# Edits at the interface of a minibinder with a MerR-type helix-turn-helix protein

The target is an HTH MerR-type domain-containing protein from the PVC group of bacteria, and the sequence shown may be one domain of it. Its binding site is mostly helical and combines nonpolar surface with polar and positively charged side chains.

Target sequence: MKREKLYKIGEVMEYTGLSRQTIHNYTVASLISEARRTPSGHRLYDESVFDRLEKVKILQSKNYTLIQIRRILEQESQEKKS

Starting minibinder, 74 residues: MTKREFRALVLELAIREYHRRYGRKGDPFDFFDVLMEVYERVLSGASNPEEVGMTMQELMDLRKEMMREFKRRY

Backbone model:
């Protein structure tokens, strides 16, 4: 098993300057995804969340709906795997 | 259905679901969680999802309206 750093929401807040409410809302809206949950149910994010947050900010500035943003992000994920 | 009708339906269902789930004792963060669950469910049944789909700002505005109306009713 590779060692990969996982980030709690408080760490994501610290590195991005975003509020807990903003990160919570983005996660609930499926604009960002947790990598795993703790046994207590707390969300953990991997390093990719930071690039994803930057992309989400750009897409929101273009006034895309959540459907459109998620499609764009999903398409990017599929292209990386091919 | 029009975007206005879709928005009104999501709002109504979200207010009712929040009350059903939490009564008056829910955490304020739960408003957005419930709103998103209802939004996704209603959107999944829509024949025109691209026309009625909402932006993040629209959903945040709807959450504020949801909270105001919930407090007025209950």
């Amino acid at each position: 098993m590779k060692r990969e750093k996982l980030y709690k929401i408080g760490e994501v807040m610290e590195y991005t300057g975003l509020s807990r409410q903003t990160i919570h809302n983005y996660t609930v809206a499926s604009l960002i995804s947790e990598a795993r949950r703790t046994p207590s149910g707390h969300r953990l994010y991997d390093e990719s969340v930071f690039d994803r947050l930057e992309k989400v900010k750009i897409l929101q500035s273009k006034n895309y709906t959540l459907i459109q943003i998620r499609r764009i992000l999903e398409q990017e994920s599929q292209e990386k795997k091919s | 259905m029009t975007k206005r009708e879709f928005r009104a339906l999501v709002l109504e269902l979200a207010i009712r679901e929040y009350h059903r789930r939490y009564g008056r004792k829910g955490d304020p963060f739960d408003f957005f969680d419930v709103l998103m669950e209802v939004y996704e469910r209603v959107l999944s049944g829509a024949s025109n999802p691209e026309e009625v789909g909402m932006t993040m700002q629209e959903l945040m505005d709807l959450r504020k309206e949801m909270m105001r109306e919930f407090k007025r009713r209950y």

One side of the site spans target R20 to L31 and includes H24, N25, Y26, V28 and A29. The other runs from target Q60 through a loop (N63, Y64, T65) into a helix bearing L66, I67, R70 and R71. The binder meets this surface with helix 2, helix 3 and the loop between them.

All structures and outcomes here are computed, and none comes from a binding measurement. Each step edits the template, meaning the best design so far. Edited positions always belong to the binder.

## Step 1: L43T, P49I and M56H

With L43T, P49I and M56H, the design scores about level with the template, which is retained. In helix 2, T43 lies against target I67 as leucine does, and loop position 49 stays peripheral. In helix 3, H56 keeps the methionine's contacts with target N25, Y26 and L66, trades Q60 for T22, and hydrogen-bonds to N25. Gains and losses may offset one another.

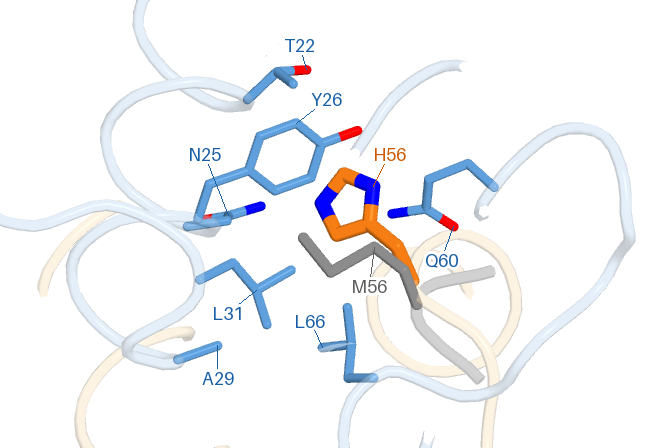
M56H near target N25, Y26, Q60 and L66, with the old side chain in gray, the new one in orange and target residues in blue. The close-ups each come from a single predicted structure, whose polar contacts are dashed; the description keeps to bonds found in a majority of the models.

## Step 2: F29L, F32Y and M54T

The combination of F29L, F32Y and M54T is predicted to bind far worse than the template. In the template's helix 2, F29 rests on target Q21 and H24, and F32 on target N25 and V28. Loop residue M54 shares a backbone hydrogen bond with target L66. The variant cannot be placed reliably, so it is unclear which interaction suffers.

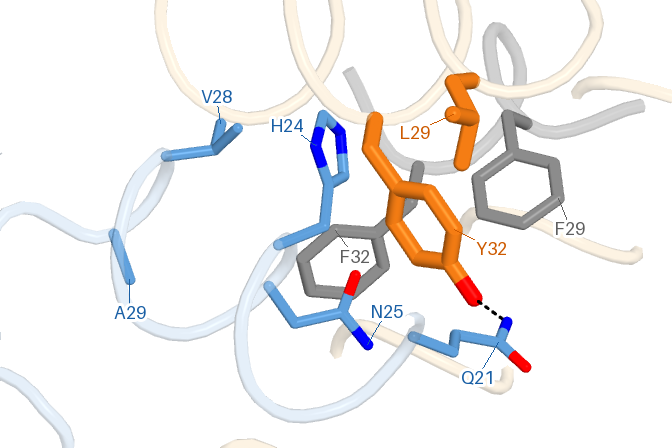
F32Y and F29L beside target Q21, H24, N25 and V28.

## Step 3: F29S and T55V

Together, F29S and T55V score far below the template. Serine removes the ring that covers target Q21 and H24. Valine keeps the shape of T55 but lacks its hydroxyl, next to the target's N63–T65 loop. Either loss could matter, and the variant's binding geometry is too uncertain to decide.

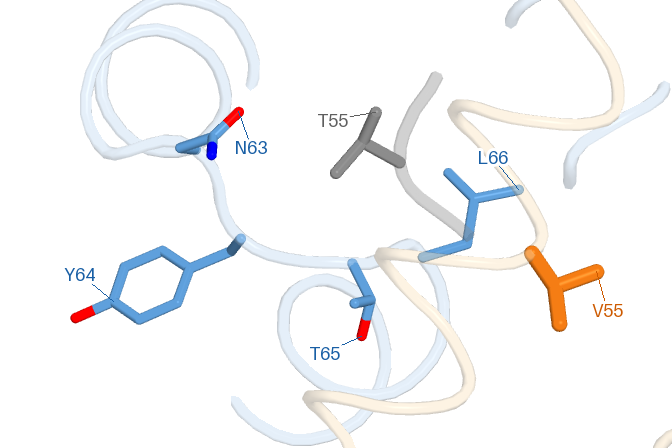
T55V near target N63, Y64 and T65, with the variant overlaid on the template's pose.

## Step 4: F32R

F32R makes the design far less likely to bind, by the model. No dependable complex emerges, but this single edit shows that position 32 is sensitive. A flexible, charged arginine is probably a poor substitute for a flat, nonpolar ring against target N25 and V28.

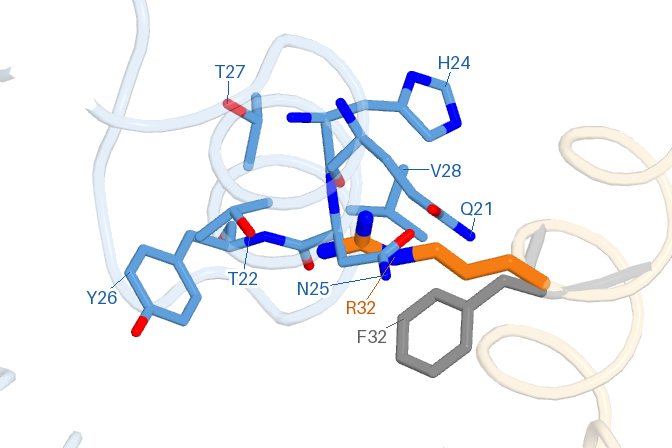
F32R overlaid on the template's pose, near target H24, N25 and V28.

## Step 5: M56A

M56A is predicted to bind worse than the template. Methionine reaches target N25, Y26, Q60 and L66, whereas alanine reaches only Q60. Binder M60 now meets target N25, and binder E50 loses its salt bridge to target R71. A methyl group appears too small to fill the space between the two sides of the site.

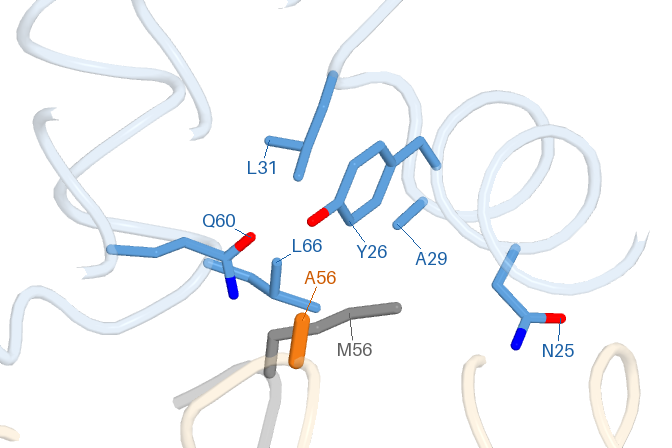
M56A among target N25, Y26, Q60 and L66.

## Step 6: G53D

G53D scores above the template and is carried forward. The loop glycine only grazes target T65 and I67. Aspartate sits against both and forms hydrogen bonds to T65 and the I67 backbone. These target residues lie at the start of a helix, where exposed backbone NH groups typically welcome a carboxylate, so the gain plausibly comes from capping that helix.

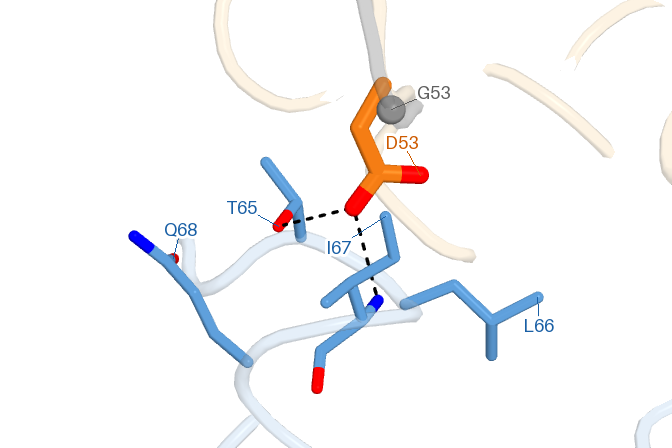
G53D beside target T65, L66, I67 and Q68.

## Step 7: F32Y, D33E and E50R

With F32Y, D33E and E50R, predicted binding is far worse than for the new template. Y32 still covers target N25 and V28, but E33 lacks the hydrogen bond that D33 makes to target H24. In the loop, R50 replaces a salt bridge to target R71 with a nearby like charge. Repulsion and the lost bond may both contribute, and a cost from tyrosine cannot be excluded.

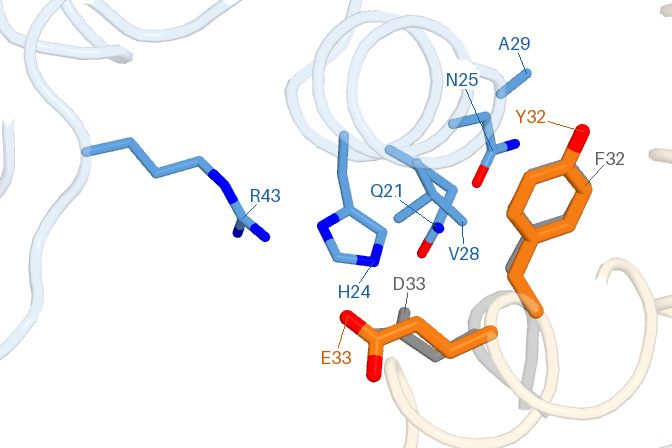
F32Y and D33E with target H24, N25, V28 and R43.

## Step 8: E40I, M54Y and R63K

The variant carrying E40I, M54Y and R63K scores far below the template. In helix 2, isoleucine gives up the salt bridge to target R70. In helix 3, K63 only brushes target Q21, which arginine contacts more fully. Y54 preserves the backbone bond to target L66. The effects of these edits cannot be separated here.

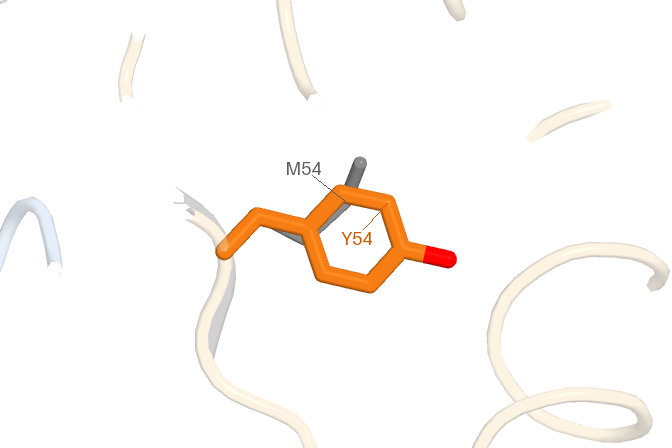
M54Y, with no target residue near enough to be drawn.

## Step 9: M54N

M54N alone leaves the design far less likely to bind, by the model, and without a well-defined position on the target. The contacts do not explain this, since asparagine could make the same backbone bond to target L66. Methionine may instead help hold the binder's loop in shape.

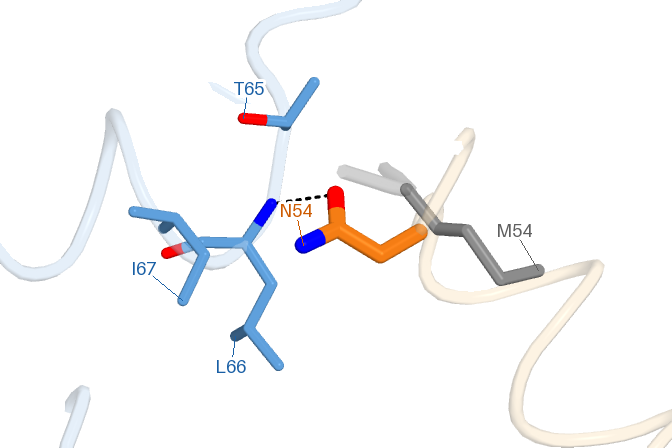
M54N near target T65, L66 and I67.

## Step 10: P49M, D53W and M56Q

P49M, D53W and M56Q together are predicted to bind far worse. The variant has no trustworthy placement, so only the template offers clues. P49 lies at the fringe of target I67. Tryptophan cannot accept the hydrogen bonds that D53 forms with target T65 and I67, and glutamine brings a polar amide to where M56 meets target Y26, A29 and L31.

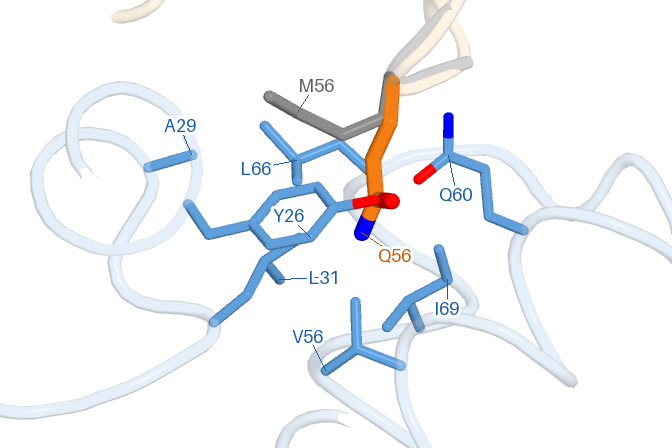
M56Q overlaid on the template's pose, among target Y26, A29, L31, Q60 and L66.

## Step 11: T55Q and M60T

The pair T55Q and M60T scores far below the template. There, T55 leans on target N63 and T65, while M60 in helix 3 only skims target N25 and Q60. The variant's arrangement is uncertain. Threonine just before a helix often stabilizes its first turn, so losing T55 may unsettle the binder, although neither edit is isolated.

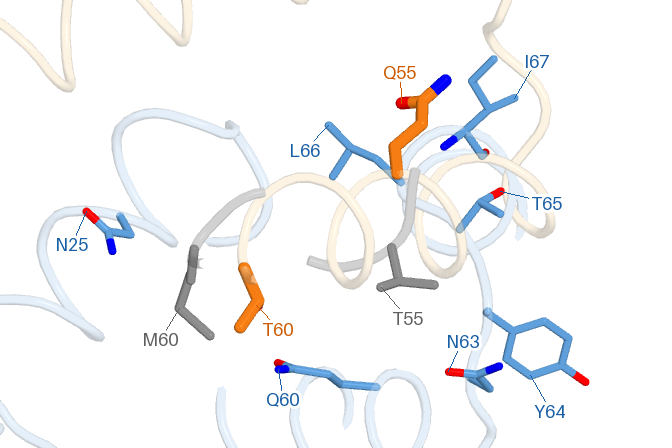
T55Q and M60T overlaid on the template's pose, near target N25, Q60, N63 and T65.

## Step 12: M54T and T55L

By the model, M54T with T55L is far less likely to bind. Both edits alter the loop segment that runs along target N63, T65 and L66, and no reliable complex results. This fits the idea that the segment depends on its original side chains to present its backbone to the target.

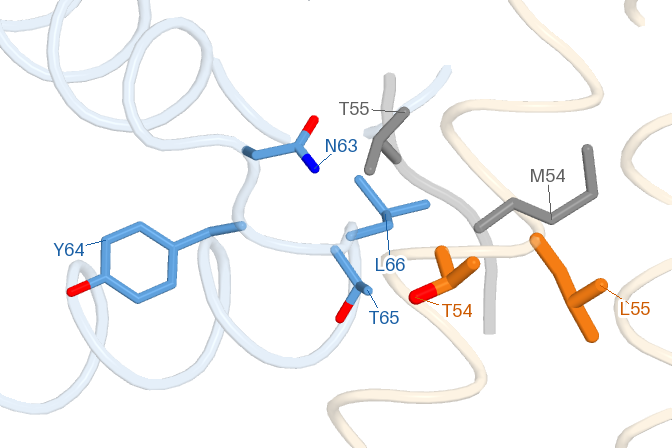
T55L and M54T overlaid on the template's pose, beside target N63 to L66.

## Step 13: F32L, L59F and M60S

Combining F32L, L59F and M60S gives worse predicted binding. L32 still meets target N25 and V28 and adds H24, but binder F29 loses target Q21 and binder D33 loses target V28. Positions 59 and 60 in helix 3 remain marginal. New contacts from binder Y39 and D53 to target L66 do not make up the difference, which may reflect a less favorable seating of helix 2.

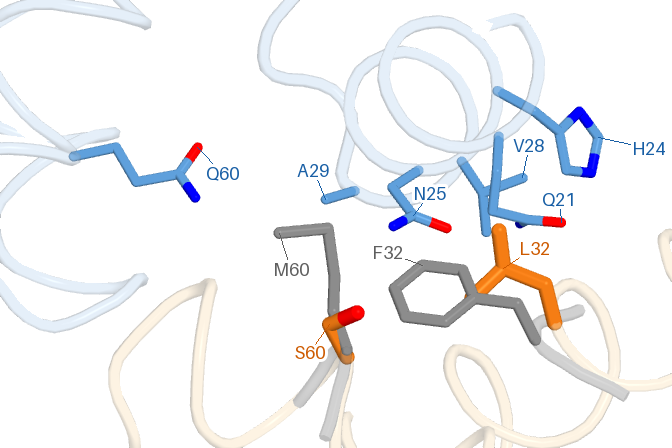
F32L and M60S with target H24, N25, V28 and Q60.

## Step 14: M36N and L43W

M36N with L43W scores far below the template. In helix 2, M36 covers target V28 and A29, whereas N36 hydrogen-bonds to the V28 backbone and leaves A29. W43 stays on target I67, but binder D53 loses its bond to that residue's backbone. A polar group on a nonpolar patch, crowding near the loop, or both could be responsible.

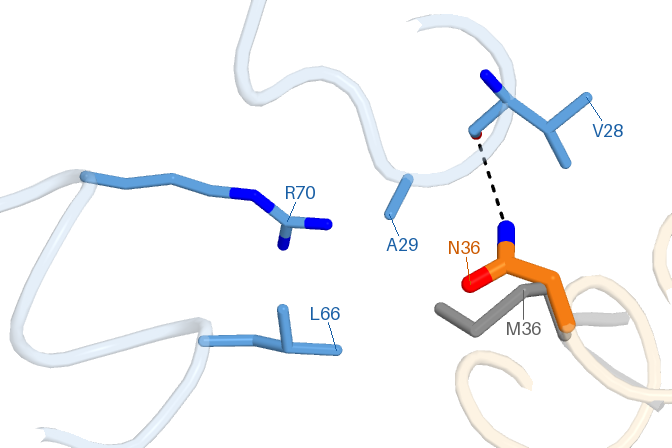
M36N facing target V28, A29, L66 and R70.

## Step 15: E40K

E40K is predicted to bind about as well as the template and is not adopted. The salt bridge to target R70 disappears, but lysine finds target A29 and hydrogen-bonds to target S30 and the V28 backbone. Binder M56 meanwhile loses target N25, A29 and L31. The salt bridge seems replaceable when other polar contacts take over.

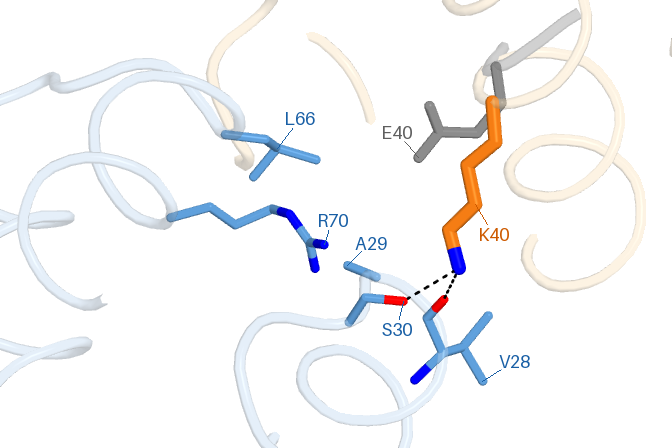
E40K near target V28, A29, S30 and R70.

## Step 16: M56Q

On its own, M56Q is predicted to bind far worse. Methionine in this template touches target N25, Y26, A29, L31 and Q60, and glutamine retains only Q60. Because the side chains are similar in length, the likely cause is polarity: an amide is costly to bury in a largely nonpolar recess without hydrogen-bond partners.

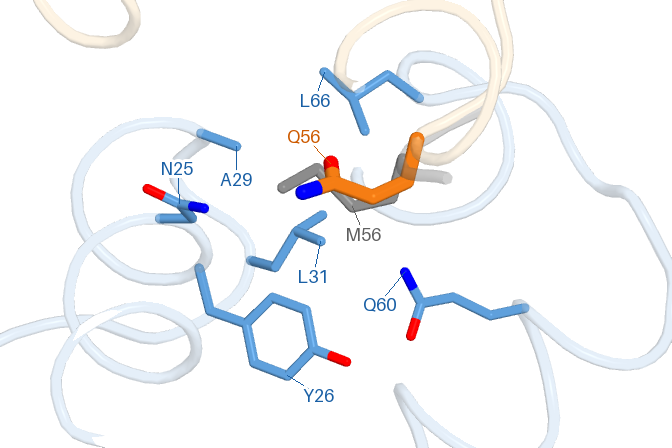
M56Q among target N25, Y26, A29, L31 and Q60.

## Step 17: F29E and M36F

F29E and M36F make the design more likely to bind, by the model, and both enter the template. E29 gives up the ring's contacts with target R20 and Q21 but stays against H24, bonding to it through the binder backbone. F36 covers target V28 and A29 as methionine does, perhaps more fully. Binder Y39 and D53 gain contacts with target L66, but these also arise in lower-scoring variants. Neither edit can be credited alone.

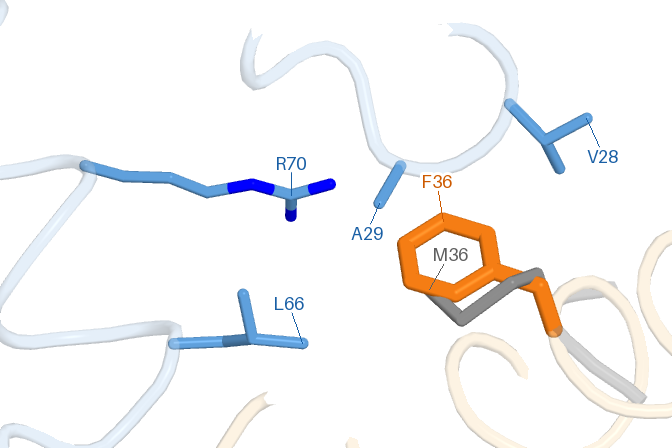
M36F facing target V28, A29, L66 and R70.

## Step 18: F32H, F36Y and P49L

With F32H, F36Y and P49L, the design scores far below the updated template, and its placement is unresolved. Both phenylalanines flanking target V28 become more polar, which may weaken that nonpolar contact. P49 hardly reaches target I67, but replacing it could loosen the binder's loop.

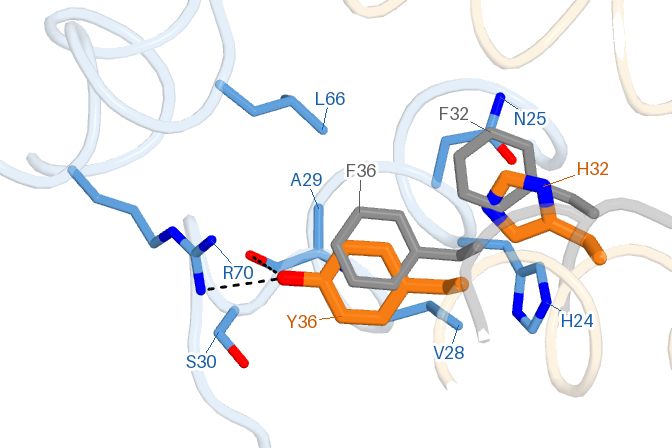
F36Y and F32H near target N25, V28, A29 and R70.

## Step 19: E50H, M56I and M60N

E50H, M56I and M60N together score above the template and are kept. H50 remains against target I67 but loses the salt bridge to R71. I56 holds target Y26, L31, Q60 and L66 while releasing N25 and A29. N60 turns a glancing contact with target N25 into a hydrogen bond. Helix 3 may benefit from giving isoleucine the recess and asparagine its polar rim, although the individual contributions are unknown.

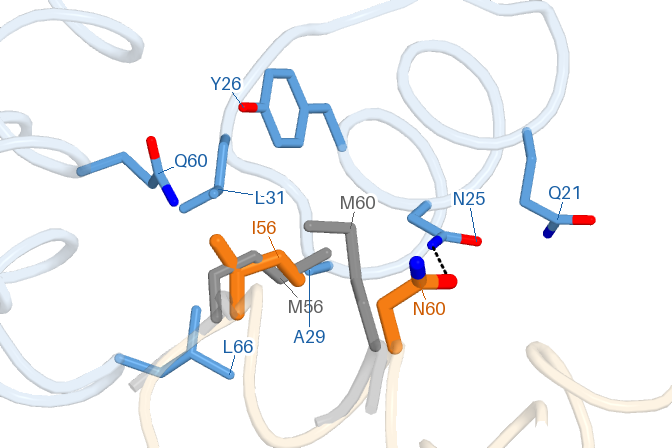
M56I and N60's parent edit M60N with target N25, Y26, L31, Q60 and L66.

## The final design

The best design overall comes from step 19. It carries F29E, M36F, E50H, G53D, M56I and M60N, and is predicted to bind far better than the starting minibinder.

Final sequence: MTKREFRALVLELAIREYHRRYGRKGDPEDFFDVLFEVYERVLSGASNPHEVDMTIQELNDLRKEMMREFKRRY

Its interface is modelled with confidence. In this complex, binder E29 also forms a salt bridge with target R20, and binder F36 extends to target R70.

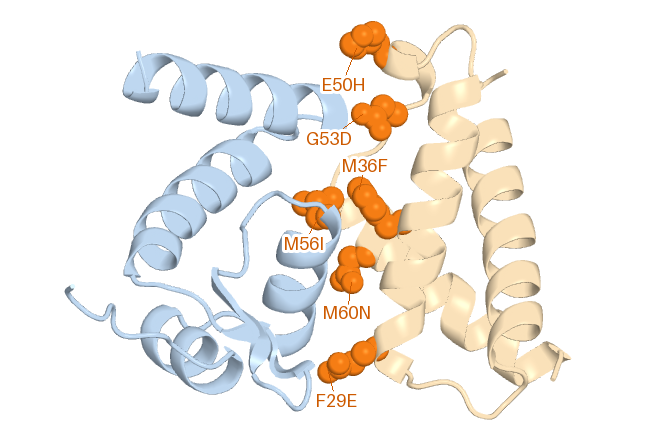
The whole final complex, with the target in pale blue, the binder in pale orange and side chains that differ from the start as orange spheres.

## What this target wants from a binder

The predictions favor a nonpolar center, with phenylalanines at binder positions 32 and 36 around target V28 and a sizeable hydrophobic residue at 56, isoleucine or methionine, against target Y26, L31 and L66. Alanine and glutamine at 56 each score lower, although histidine is tolerated in one combination. Every variant that replaces F32 scores lower, with only arginine tested alone.

In the binder's loop, they favor aspartate at 53 to bond with target T65 and the neighboring backbone, the only gain traced to a single edit. They also favor keeping M54, whose backbone pairs with target L66, and probably T55, which changes only alongside other edits.

At the rim, the favored design pairs binder E29, D33 and N60 with target R20, H24 and N25, respectively. Salt bridges to target R70 and R71 appear dispensable. Combinations that put arginine at binder position 50 near target R71, a more polar residue at 36, or tryptophan at 43 or 53 are all predicted to bind far worse and are best avoided.